Substitutions in an antibody Fv against a bacterial ChrR cupin-like domain-containing protein

Target, the ChrR cupin-like domain-containing protein: MASTRVDYDSMDWTSAVPFYGPAAVQAGRELVQLKILSDRRAEGGGIAWLVKFDPPSGKLIKIVATALSDEHVFNLQGGRATKSGQPAHGSGGYSLNPKGQPHSAMIATETTALVIYTGEPDEVHSMELVEIAPAH

Starting Fv: VH: EVQLQQSGAELVKPGASVKLSCTASGFTFAAYAMHWVKQRPEQGLEWIGRIRPFLNFIKYDPKFQGKATITADTSSNAAYLQLSSLTSEDTAVYFCARKGDGLDYWGQGTLVTVSS VL: DIVLTQSPASLAVSLGQRATISCRASESVDFADDNWLHWYQQKPGQPPKLLIYRASNLHSGIPTRFSGSGSRTDFTLTINPVEADDVATYYCQQYLLLSVAFGGGTKLEIK

Here is the predicted structure of the unmutated complex.
């Protein structure tokens, strides 16, 4: 098995529909796109990608999913938001979603992350655009 | 319009295997998980498992591991359920269903009858 | 694994009256401001049909006389008013964890 080397800055963003479902595109807008860096699932490994979320101005992307393998998330730009659109606790760092754990995220601004799955990527239950709630 | 067309009824002998099909139209097949559900005569619904066709990800209920094999073919827009080592307990209607928010569209079902 | 318990197993309701069907989950299905429990109708000889998704959302094309309510572990499907076309078995179903579960079903008849 040879090593994989990629220049991800030179890669194009591609459709996330195969992984996030058809809701990844709404009203002609790509809400989420991927750069697949490696995919070893056929060999019993995992998949790694860069993800970009691109919410419309004034909206949140809300995602609910269940981890099918351990999901390691390394935030690169932006991050998870609260209902009011402010940065959520721990949004700019590292998170781990263990296999079997449901989890959710809201995204208020353009967000990029490196995601490493130890196996299959998440089962996405819903992906919706919601209004930003008033701040308190 | 979304449709799931299932293969026809099967009459099979104990110990044999059978492979059922579920052909999709009216939606992007690869983008949805496809589920299989068993319903024995006059009984409730039992989840067998699911497949993510593009990802070829498959999850089974533990009761059906070793009994059921789920596959998919994105070139023909079809999901398949194979049942092995058939017994009378496998006599049932088998449904395929698409996962949206809930199981939003179902095939018409395939009756499998296992008789000696 | 989450077990779903439906009650009653069967009921008979007069035309034009209210039918109420309960589903209890062994663990909470509340997550991210939603309840991940769905309702299906199955008429004799037909496949199940989705009625309600995420506890209270009406699926496209389903009449408004169907409604869902409840949270966490206790859920209700309400049919009001009941019509002759509603003779069916109704199932609840959860899908948030890795496994899927169905309730045992509730058979609705017209008296």
């Amino acid at each position: 098995m040879a090593s994989t080397r990629v220049d991800y800055d030179s890669m194009d963003w591609t459709s996330a529909v195969p992984f996030y479902g058809p809701a990844a595109v709404q009203a002609g807008r790509e809400l989420v796109q991927l750069k697949i860096l490696s995919d070893r699932r056929a060999e019993g490994g995992g998949i790694a990608w860069l993800v970009k979320f691109d919410p419309p101005s004034g909206k949140l992307i809300k995602i609910v999913a269940t981890a099918l393998s351990d999901e390691h998330v390394f935030n690169l730009q932006g991050g998870r938001a609260t209902k009011s659109g402010q940065p959520a606790h721990g949004s700019g760092g590292y998170s781990l979603n263990p296999k079997g754990q449901p989890h959710s995220a809201m995204i208020a601004t353009e967000t990029t992350a490196l995601v490493i799955y130890t196996g299959e990527p998440d089962e996405v239950h819903s992906m919706e655009l919601v209004e930003i709630a008033p701040a308190h | 319009e979304v449709q799931l067309q299932q293969s026809g009824a099967e009459l099979v002998k104990p110990g044999a295997s059978v492979k059922l099909s579920c052909t999709a139209s009216g939606f992007t097949f690869a983008a949805y998980a496809m589920h299989w559900v068993k319903q024995r005569p006059e009984q409730g619904l039992e989840w067998i498992g699911r497949i993510r066709p593009f990802l070829n990800f498959i999850k089974y209920d533990p009761k059906f591991q070793g009994k059921a094999t789920i596959t998919a073919d994105t070139s023909s827009n079809a999901a398949y359920l194979q049942l092995s080592s058939l017994t009378s307990e496998d006599t049932a209607v088998y449904f395929c269903a698409r996962k949206g928010d809930g199981l939003d569209y179902w095939g018409q079902g395939t009756l499998v009858t296992v008789s000696s | 694994d989450i077990v779903l318990t439906q009650s009653p197993a069967s009921l008979a309701v007069s035309l034009g009256q209210r039918a109420t069907i309960s589903c209890r989950a062994s663990e909470s299905v509340d997550f991210a401001d939603d309840n991940w429990l769905h309702w299906y109708q199955q008429k004799p000889g037909q496949p199940p049909k989705l009625l309600i998704y995420r506890a209270s959302n009406l699926h496209s094309g389903i009449p408004t006389r169907f409604s869902g309510s409840g949270s966490r572990t206790d859920f209700t499907l309400t049919i009001n008013p009941v019509e002759a076309d509603d003779v069916a078995t109704y199932y609840c179903q959860q899908y948030l964890l890795l496994s899927v579960a169905f309730g045992g079903g509730t058979k609705l008849e017209i008296k």

In the starting model, VH lay against the target's helical Pro18, Phe19 and Pro22 and reached the acidic Glu120 and Glu123. VL covered Val64, Pro102 and His125, with salt bridges to Lys62, Lys83 and Glu128. Antibody residues are marked VH or VL throughout, and unmarked residues belong to the target. Numbering runs sequentially along each chain.

All structures and effects on binding were computed, not measured, and reflect how a structure predictor judged the interface. Each mutant was made from and compared with the template, the best design at that point.

1. VH Phe54→Tyr with VL Trp36→Tyr was predicted to destabilize the complex. The VH ring still rested on Pro18 and Phe19. The smaller VL ring kept Val64 and hydrogen-bonded to Ser126 but left His125, while VL Tyr95 lost its hydrogen bond to Glu123. These VL losses may explain the result, although neither substitution was tested alone.

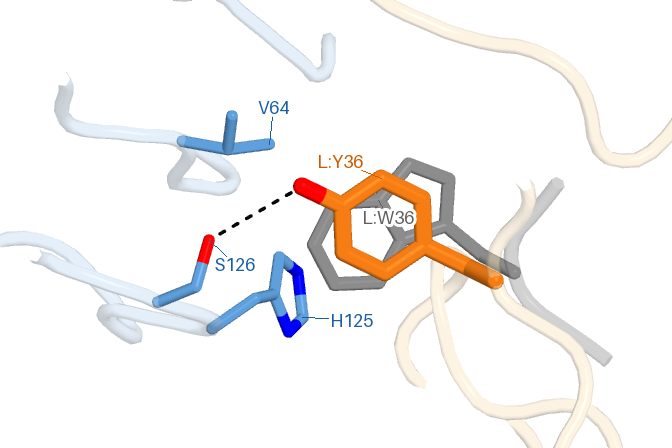
VL Trp36→Tyr beside Val64, His125 and Ser126, with the old side chain gray, the new one orange and target residues blue. Only one of the repeated predictions is pictured each time, with dashes for its possible hydrogen bonds; the text follows the consensus of the predictions, so the two can differ.

2. With VH Arg52→Phe and VH Phe57→Ile, computed binding went down. The arginine had hydrogen-bonded to the backbone of Pro18 and Phe19, whereas phenylalanine, which has no side-chain donor, lay against Glu123. The isoleucine preserved contact with Leu68 and Glu120, so losing the arginine seems the likelier cause.

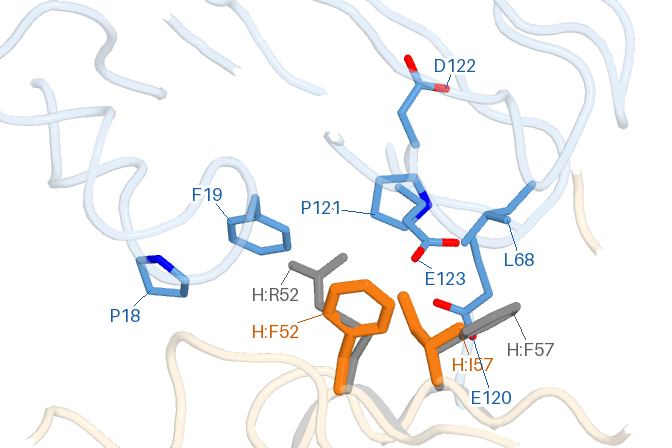
VH Arg52→Phe and VH Phe57→Ile with Pro18, Phe19, Leu68, Glu120 and Glu123.

3. The VL Trp36→Leu mutant was expected to be a much weaker binder. This framework tryptophan had covered Val64 and His125, and without it the antibody could not be placed reliably. Leucine probably offered too little surface to stand in for the broad indole ring.

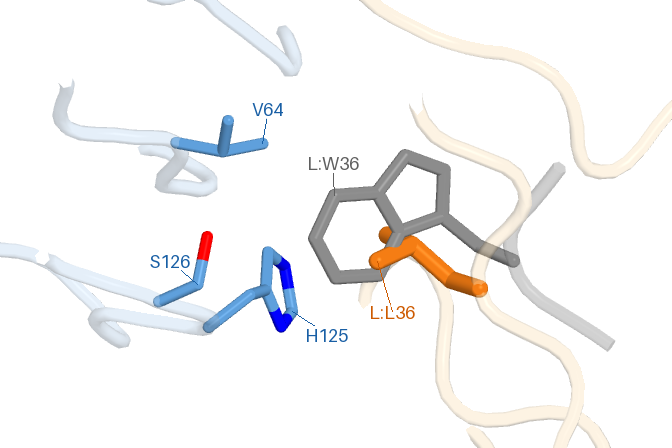
VL Trp36→Leu near Val64, His125 and Ser126.

4. VL Phe31→Ser left computed binding about the same, and the template was retained. The CDR-L1 ring had lain against Val64, Pro102 and His103, which serine only grazed. Either the ring contributed little, or shifts elsewhere, including a new backbone hydrogen bond from VH Leu55 to Arg41, made up for it.

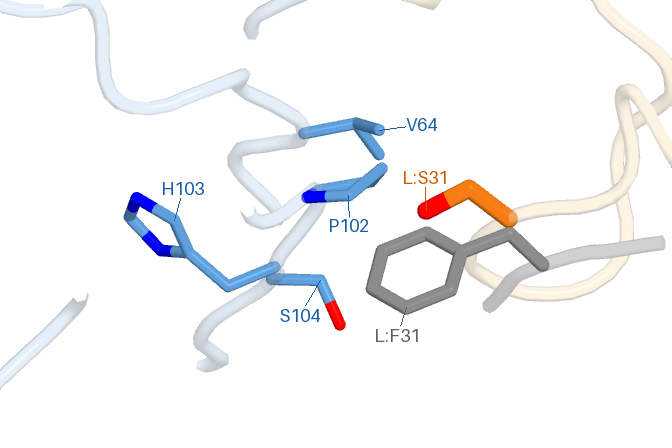
VL Phe31→Ser facing Val64, Pro102, His103 and Ser104.

5. After VH Ala31→Ser, the modelled interface was essentially unchanged, and the substitution was not kept. Both small side chains merely brushed Val17, Gly21 and Pro22 from CDR-H1, and the added hydroxyl apparently found no partner.

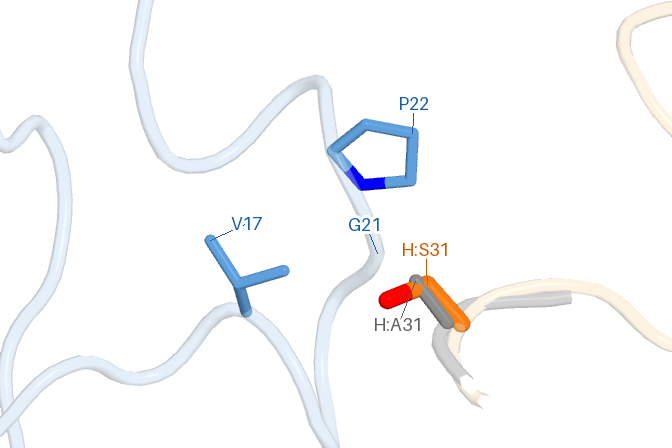
VH Ala31→Ser beside Val17, Gly21 and Pro22.

6. VL Asp33→Gln and VL Asp34→Met together made the modelled interface deteriorate. The aspartates had formed salt bridges with Lys83 and Lys62, respectively. Methionine now leaned on Lys62, and glutamine scarcely reached that same lysine. Lost charge pairing is a plausible cause, perhaps mainly at Lys83, since mutant 4 had shed the Lys62 bridge at no net cost.

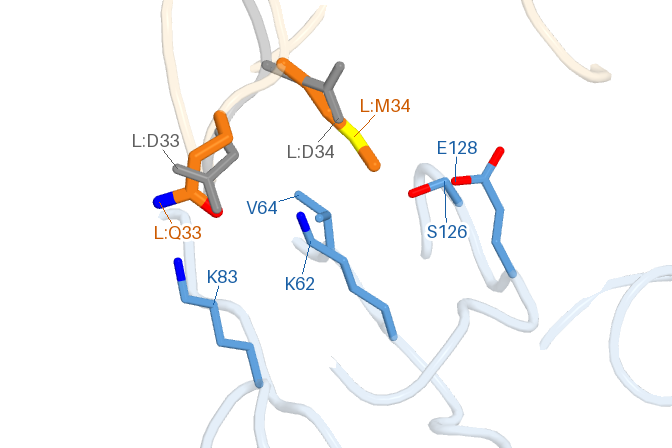
VL Asp33→Gln and VL Asp34→Met with Lys62, Lys83 and neighbouring target residues.

7. With VH Ala30→Ile and VL Phe31→Glu, computed binding went up, and this mutant became the template. Glutamate preserved the packing against Val64, Pro102 and His103 while adding hydrogen bonds to the backbone and side chain of Ser104. Isoleucine lightly touched Val17 and Pro18, where alanine had made no lasting contact. Meanwhile, VH Phe57 moved from Leu68 to Phe19, and the CDR-H2 backbone bonded to Arg41. Glutamate's nonpolar stem and polar tip seem suited to their site, but the credit cannot be divided between the substitutions.

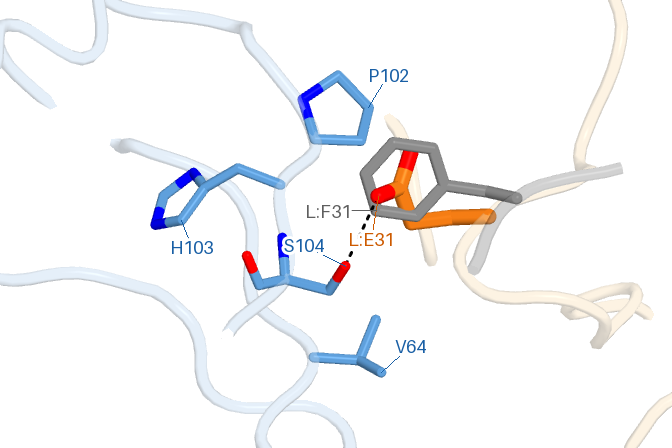
VL Phe31→Glu facing Val64, Pro102, His103 and Ser104.

8. Combining VH Arg52→Ile with VL Trp36→Phe was expected to give a weaker binder. Isoleucine traded the arginine's hydrogen bonds to the Pro18 and Phe19 backbone for contact with Glu123, echoing mutant 2. Phenylalanine held Val64 and His125 but no longer reached Ser126. The CDR-H2 bonds to Arg41 also disappeared, and either substitution could have been responsible for the decline.

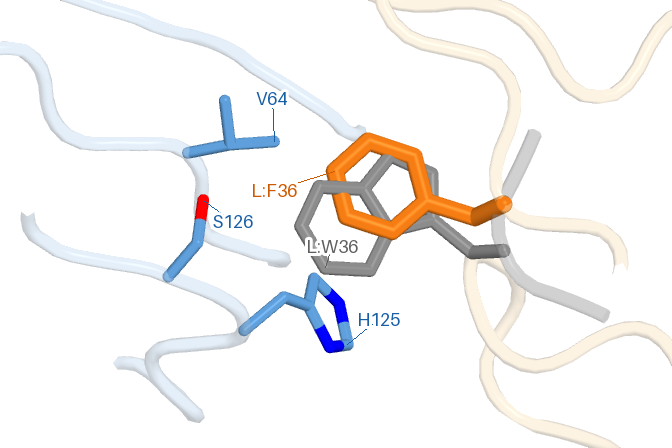
VL Trp36→Phe near Val64, His125 and Ser126.

9. VL Leu98→Met was predicted to stabilize the complex and was carried forward. Both side chains met the target's Leu68, Lys99 and Gly100, so the local contacts do not explain the gain. Flexible, unbranched methionine may have let CDR-L3 settle better. Farther away, VH Leu55 gained contact with Pro18, and VH Lys99 hydrogen-bonded to the His125 backbone.

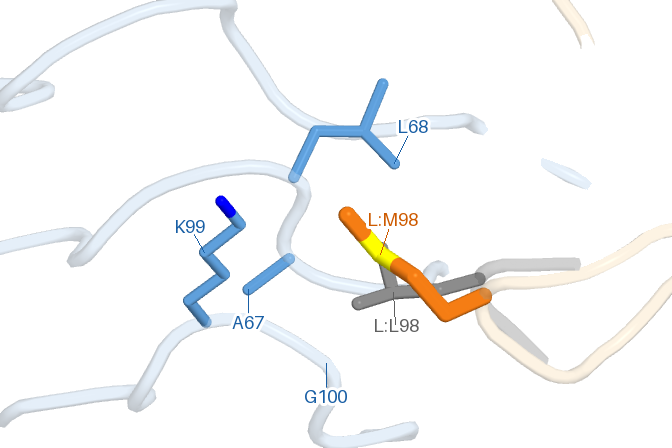
VL Leu98→Met against the target's Ala67, Leu68, Lys99 and Glu-free loop residue Gly100.

10. On introducing VH Asn56→Asp and VL Tyr95→Asp, the modelled interface deteriorated sharply. The asparagine had only skimmed Arg41, and its replacement had no steady partner. The tyrosine, however, had packed against Glu123, hydrogen-bonded to it and bonded to His125 through its own backbone. Aspartate there kept only a faint touch on His125. Replacing that ring with a negative charge near Glu123 was probably the larger problem.

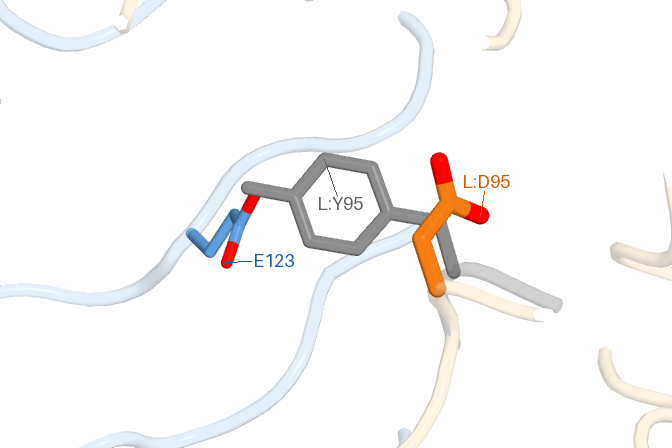
VL Tyr95→Asp next to Glu123.

11. VH Phe57→Tyr plus VH Lys99→Phe sent computed binding far down. VH Phe57 had by now nestled among Phe19, Arg41, Ile47, Trp49 and Pro121. Tyrosine shifted toward Leu68 and Glu120 and bonded to the backbone of Pro121 and Asp122, perhaps because its hydroxyl fitted poorly in the largely nonpolar patch. In CDR-H3, phenylalanine lost the lysine's bond to His125 and found nothing instead. Both changes may have contributed.

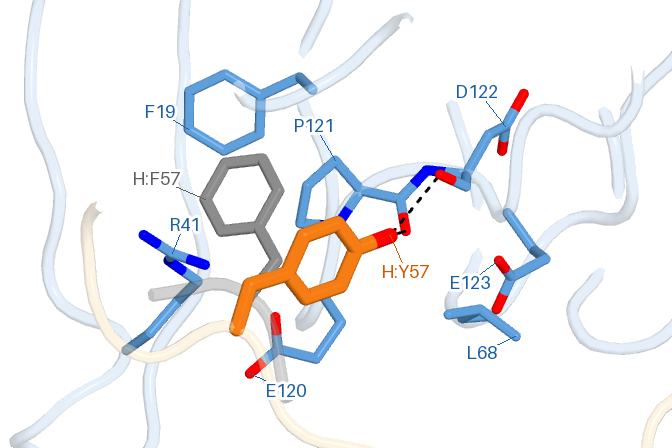
VH Phe57→Tyr among Phe19, Arg41, Leu68, Glu120, Pro121 and Asp122.

12. The pair VH Asn56→Gly and VL Met98→Leu was predicted to destabilize the complex. Neither position changed partners, but VH Arg52 and VH Phe57 came off Phe19, and VH Leu55 came off Pro18. Undoing the substitution from mutant 9 probably accounts for some of the loss, while the glycine's share is unknown.

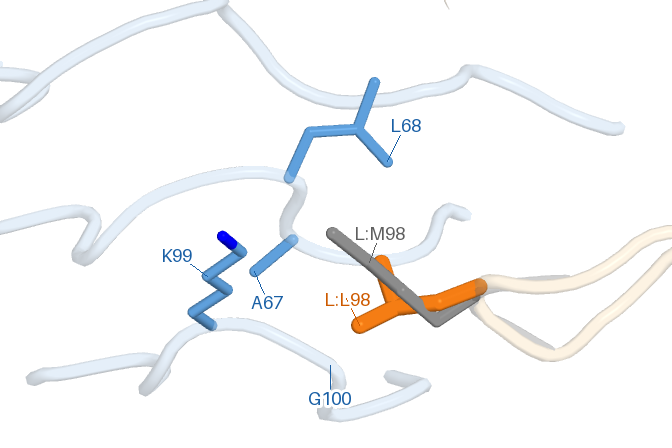
VL Met98→Leu against the target's Ala67, Leu68, Lys99 and Gly100.

13. A mutant carrying VH Asp101→Ser and VL Arg54→Lys was expected to be a weaker binder. The VH position had no steady contact before or after. In CDR-L2, arginine had formed a salt bridge with Glu128, which lysine hardly reached. The charge was conserved, so arginine's length and forked tip may be what mattered.

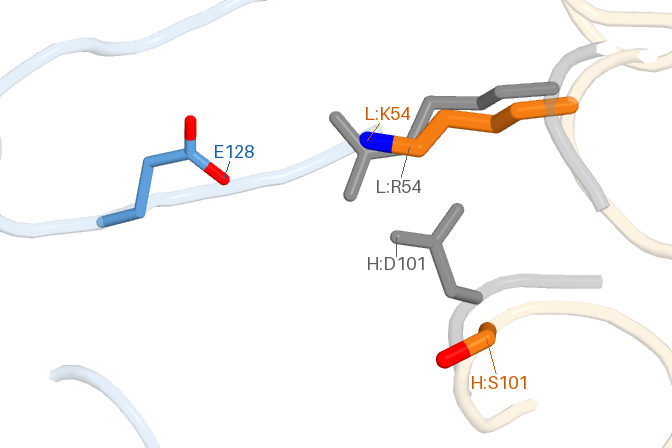
VL Arg54→Lys and VH Asp101→Ser with Glu128.

14. VL Leu96→Gly was predicted to destabilize the complex severely. Leucine had rested on Pro102 while its backbone hydrogen-bonded to Thr66 and His125, and the mutant yielded no trustworthy binding geometry. Glycine can make the same backbone bonds, which suggests that the side chain supplied needed packing or kept CDR-L3 in shape.

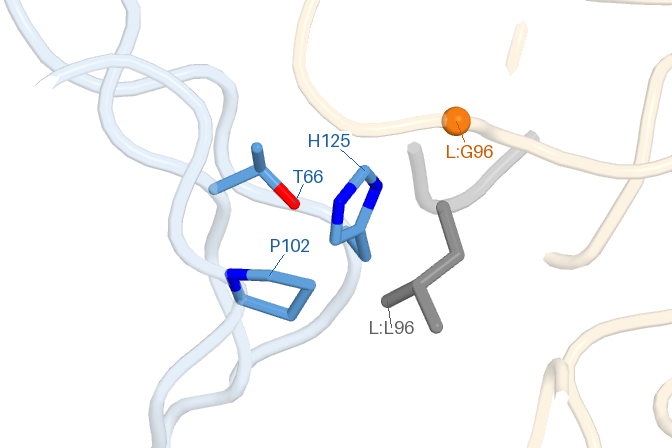
VL Leu96→Gly, laid onto the template's pose, with Thr66, Pro102 and His125.

15. With VL Glu31→Leu and VL Ala32→Asp, computed binding dropped steeply. Leucine kept Pro102 and His103 but lost Val64. Aspartate bonded to Ser104, but alanine's backbone bond to Lys62 was gone, and VH lost packing along the Pro18 to Pro22 helix. Since VL position 31 had accepted very different residues, a larger, charged group at VL position 32 is the stronger suspect.

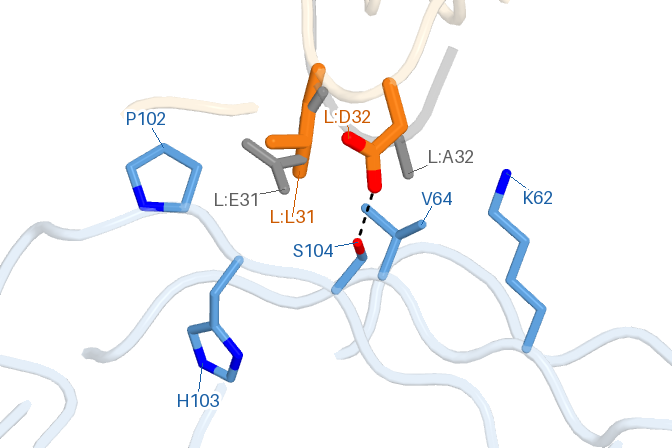
VL Glu31→Leu and VL Ala32→Asp with Lys62, Val64, Pro102, His103 and Ser104.

16. After VH Leu55→Phe and VL Asp30→Tyr, the modelled interface improved, and both entered the template. Phenylalanine retained leucine's contacts with Pro18 and Phe19 and extended to Leu34 and Ile36. VL position 30 had no persistent target contact in either form. Fuller coverage of the hydrophobic patch is the likely explanation, though it was not isolated.

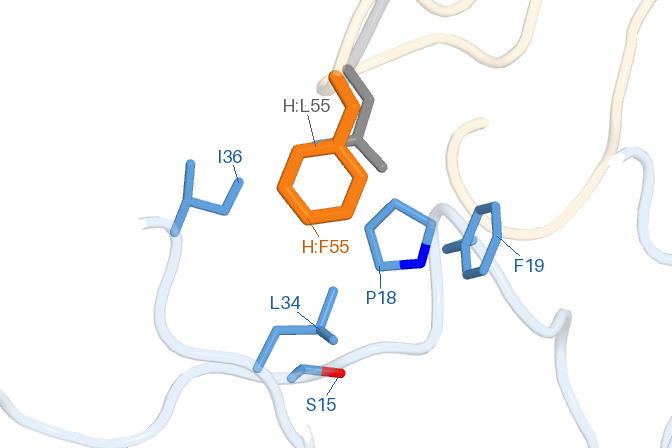
VH Leu55→Phe among Ser15, Pro18, Phe19, Leu34 and Ile36.

17. VH Ala31→Phe was expected to make a far weaker binder. Alanine had sat against Pro22, whereas the ring turned to Val17. VH Phe55 also lost Leu34, and VL Asp34 came close to the like-charged Glu128, suggesting that the extra bulk displaced the antibody.

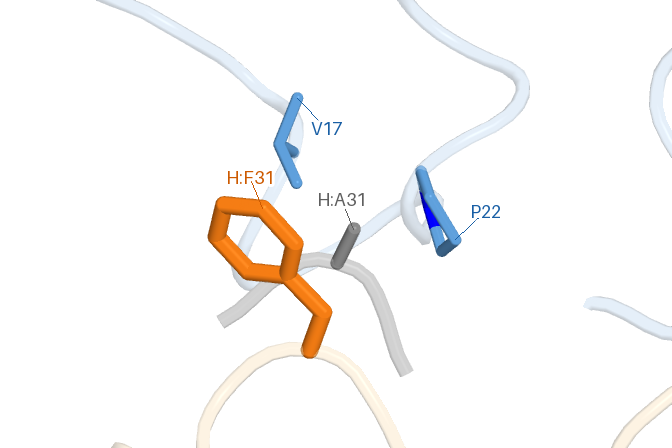
VH Ala31→Phe beside Val17 and Pro22.

The best design overall was mutant 16, carrying VH Ala30→Ile, VH Leu55→Phe, VL Asp30→Tyr, VL Phe31→Glu and VL Leu98→Met. Its interface was modelled with confidence, and it was predicted to bind far more strongly than the starting Fv.

Final Fv: VH: EVQLQQSGAELVKPGASVKLSCTASGFTFIAYAMHWVKQRPEQGLEWIGRIRPFFNFIKYDPKFQGKATITADTSSNAAYLQLSSLTSEDTAVYFCARKGDGLDYWGQGTLVTVSS VL: DIVLTQSPASLAVSLGQRATISCRASESVYEADDNWLHWYQQKPGQPPKLLIYRASNLHSGIPTRFSGSGSRTDFTLTINPVEADDVATYYCQQYLLMSVAFGGGTKLEIK

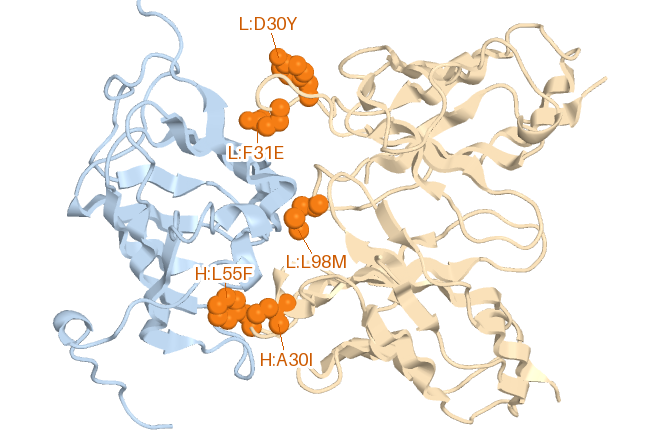
The final complex, with the target pale blue, the antibody pale orange and side chains that differ from the start as orange spheres.

Against this target, the predictions favored phenylalanines at VH positions 55 and 57, covering the hydrophobic surface of Phe19, Leu34, Ile36, Ile47 and Trp49. Beside the target helix, they favored VH Arg52 and a small residue at VH position 31. In VL, they favored the broad Trp36 over Val64 and His125, Tyr95 against Glu123, Leu96 on Pro102 and Met98 by Leu68, flanked by the charge pairs of VL Asp33 with Lys83 and VL Arg54 with Glu128. VL position 31 was more permissive, and its glutamate stayed even though the Ser104 bonds did not persist in later models.

The clearest changes to avoid were cutting VL Trp36 down to leucine, removing the VL Leu96 side chain and adding a ring at VH position 31. Paired substitutions also argued, less directly, against acids at VL positions 32 and 95, nonpolar residues in place of VH Arg52 or VH Lys99, and a hydroxyl on VH Phe57.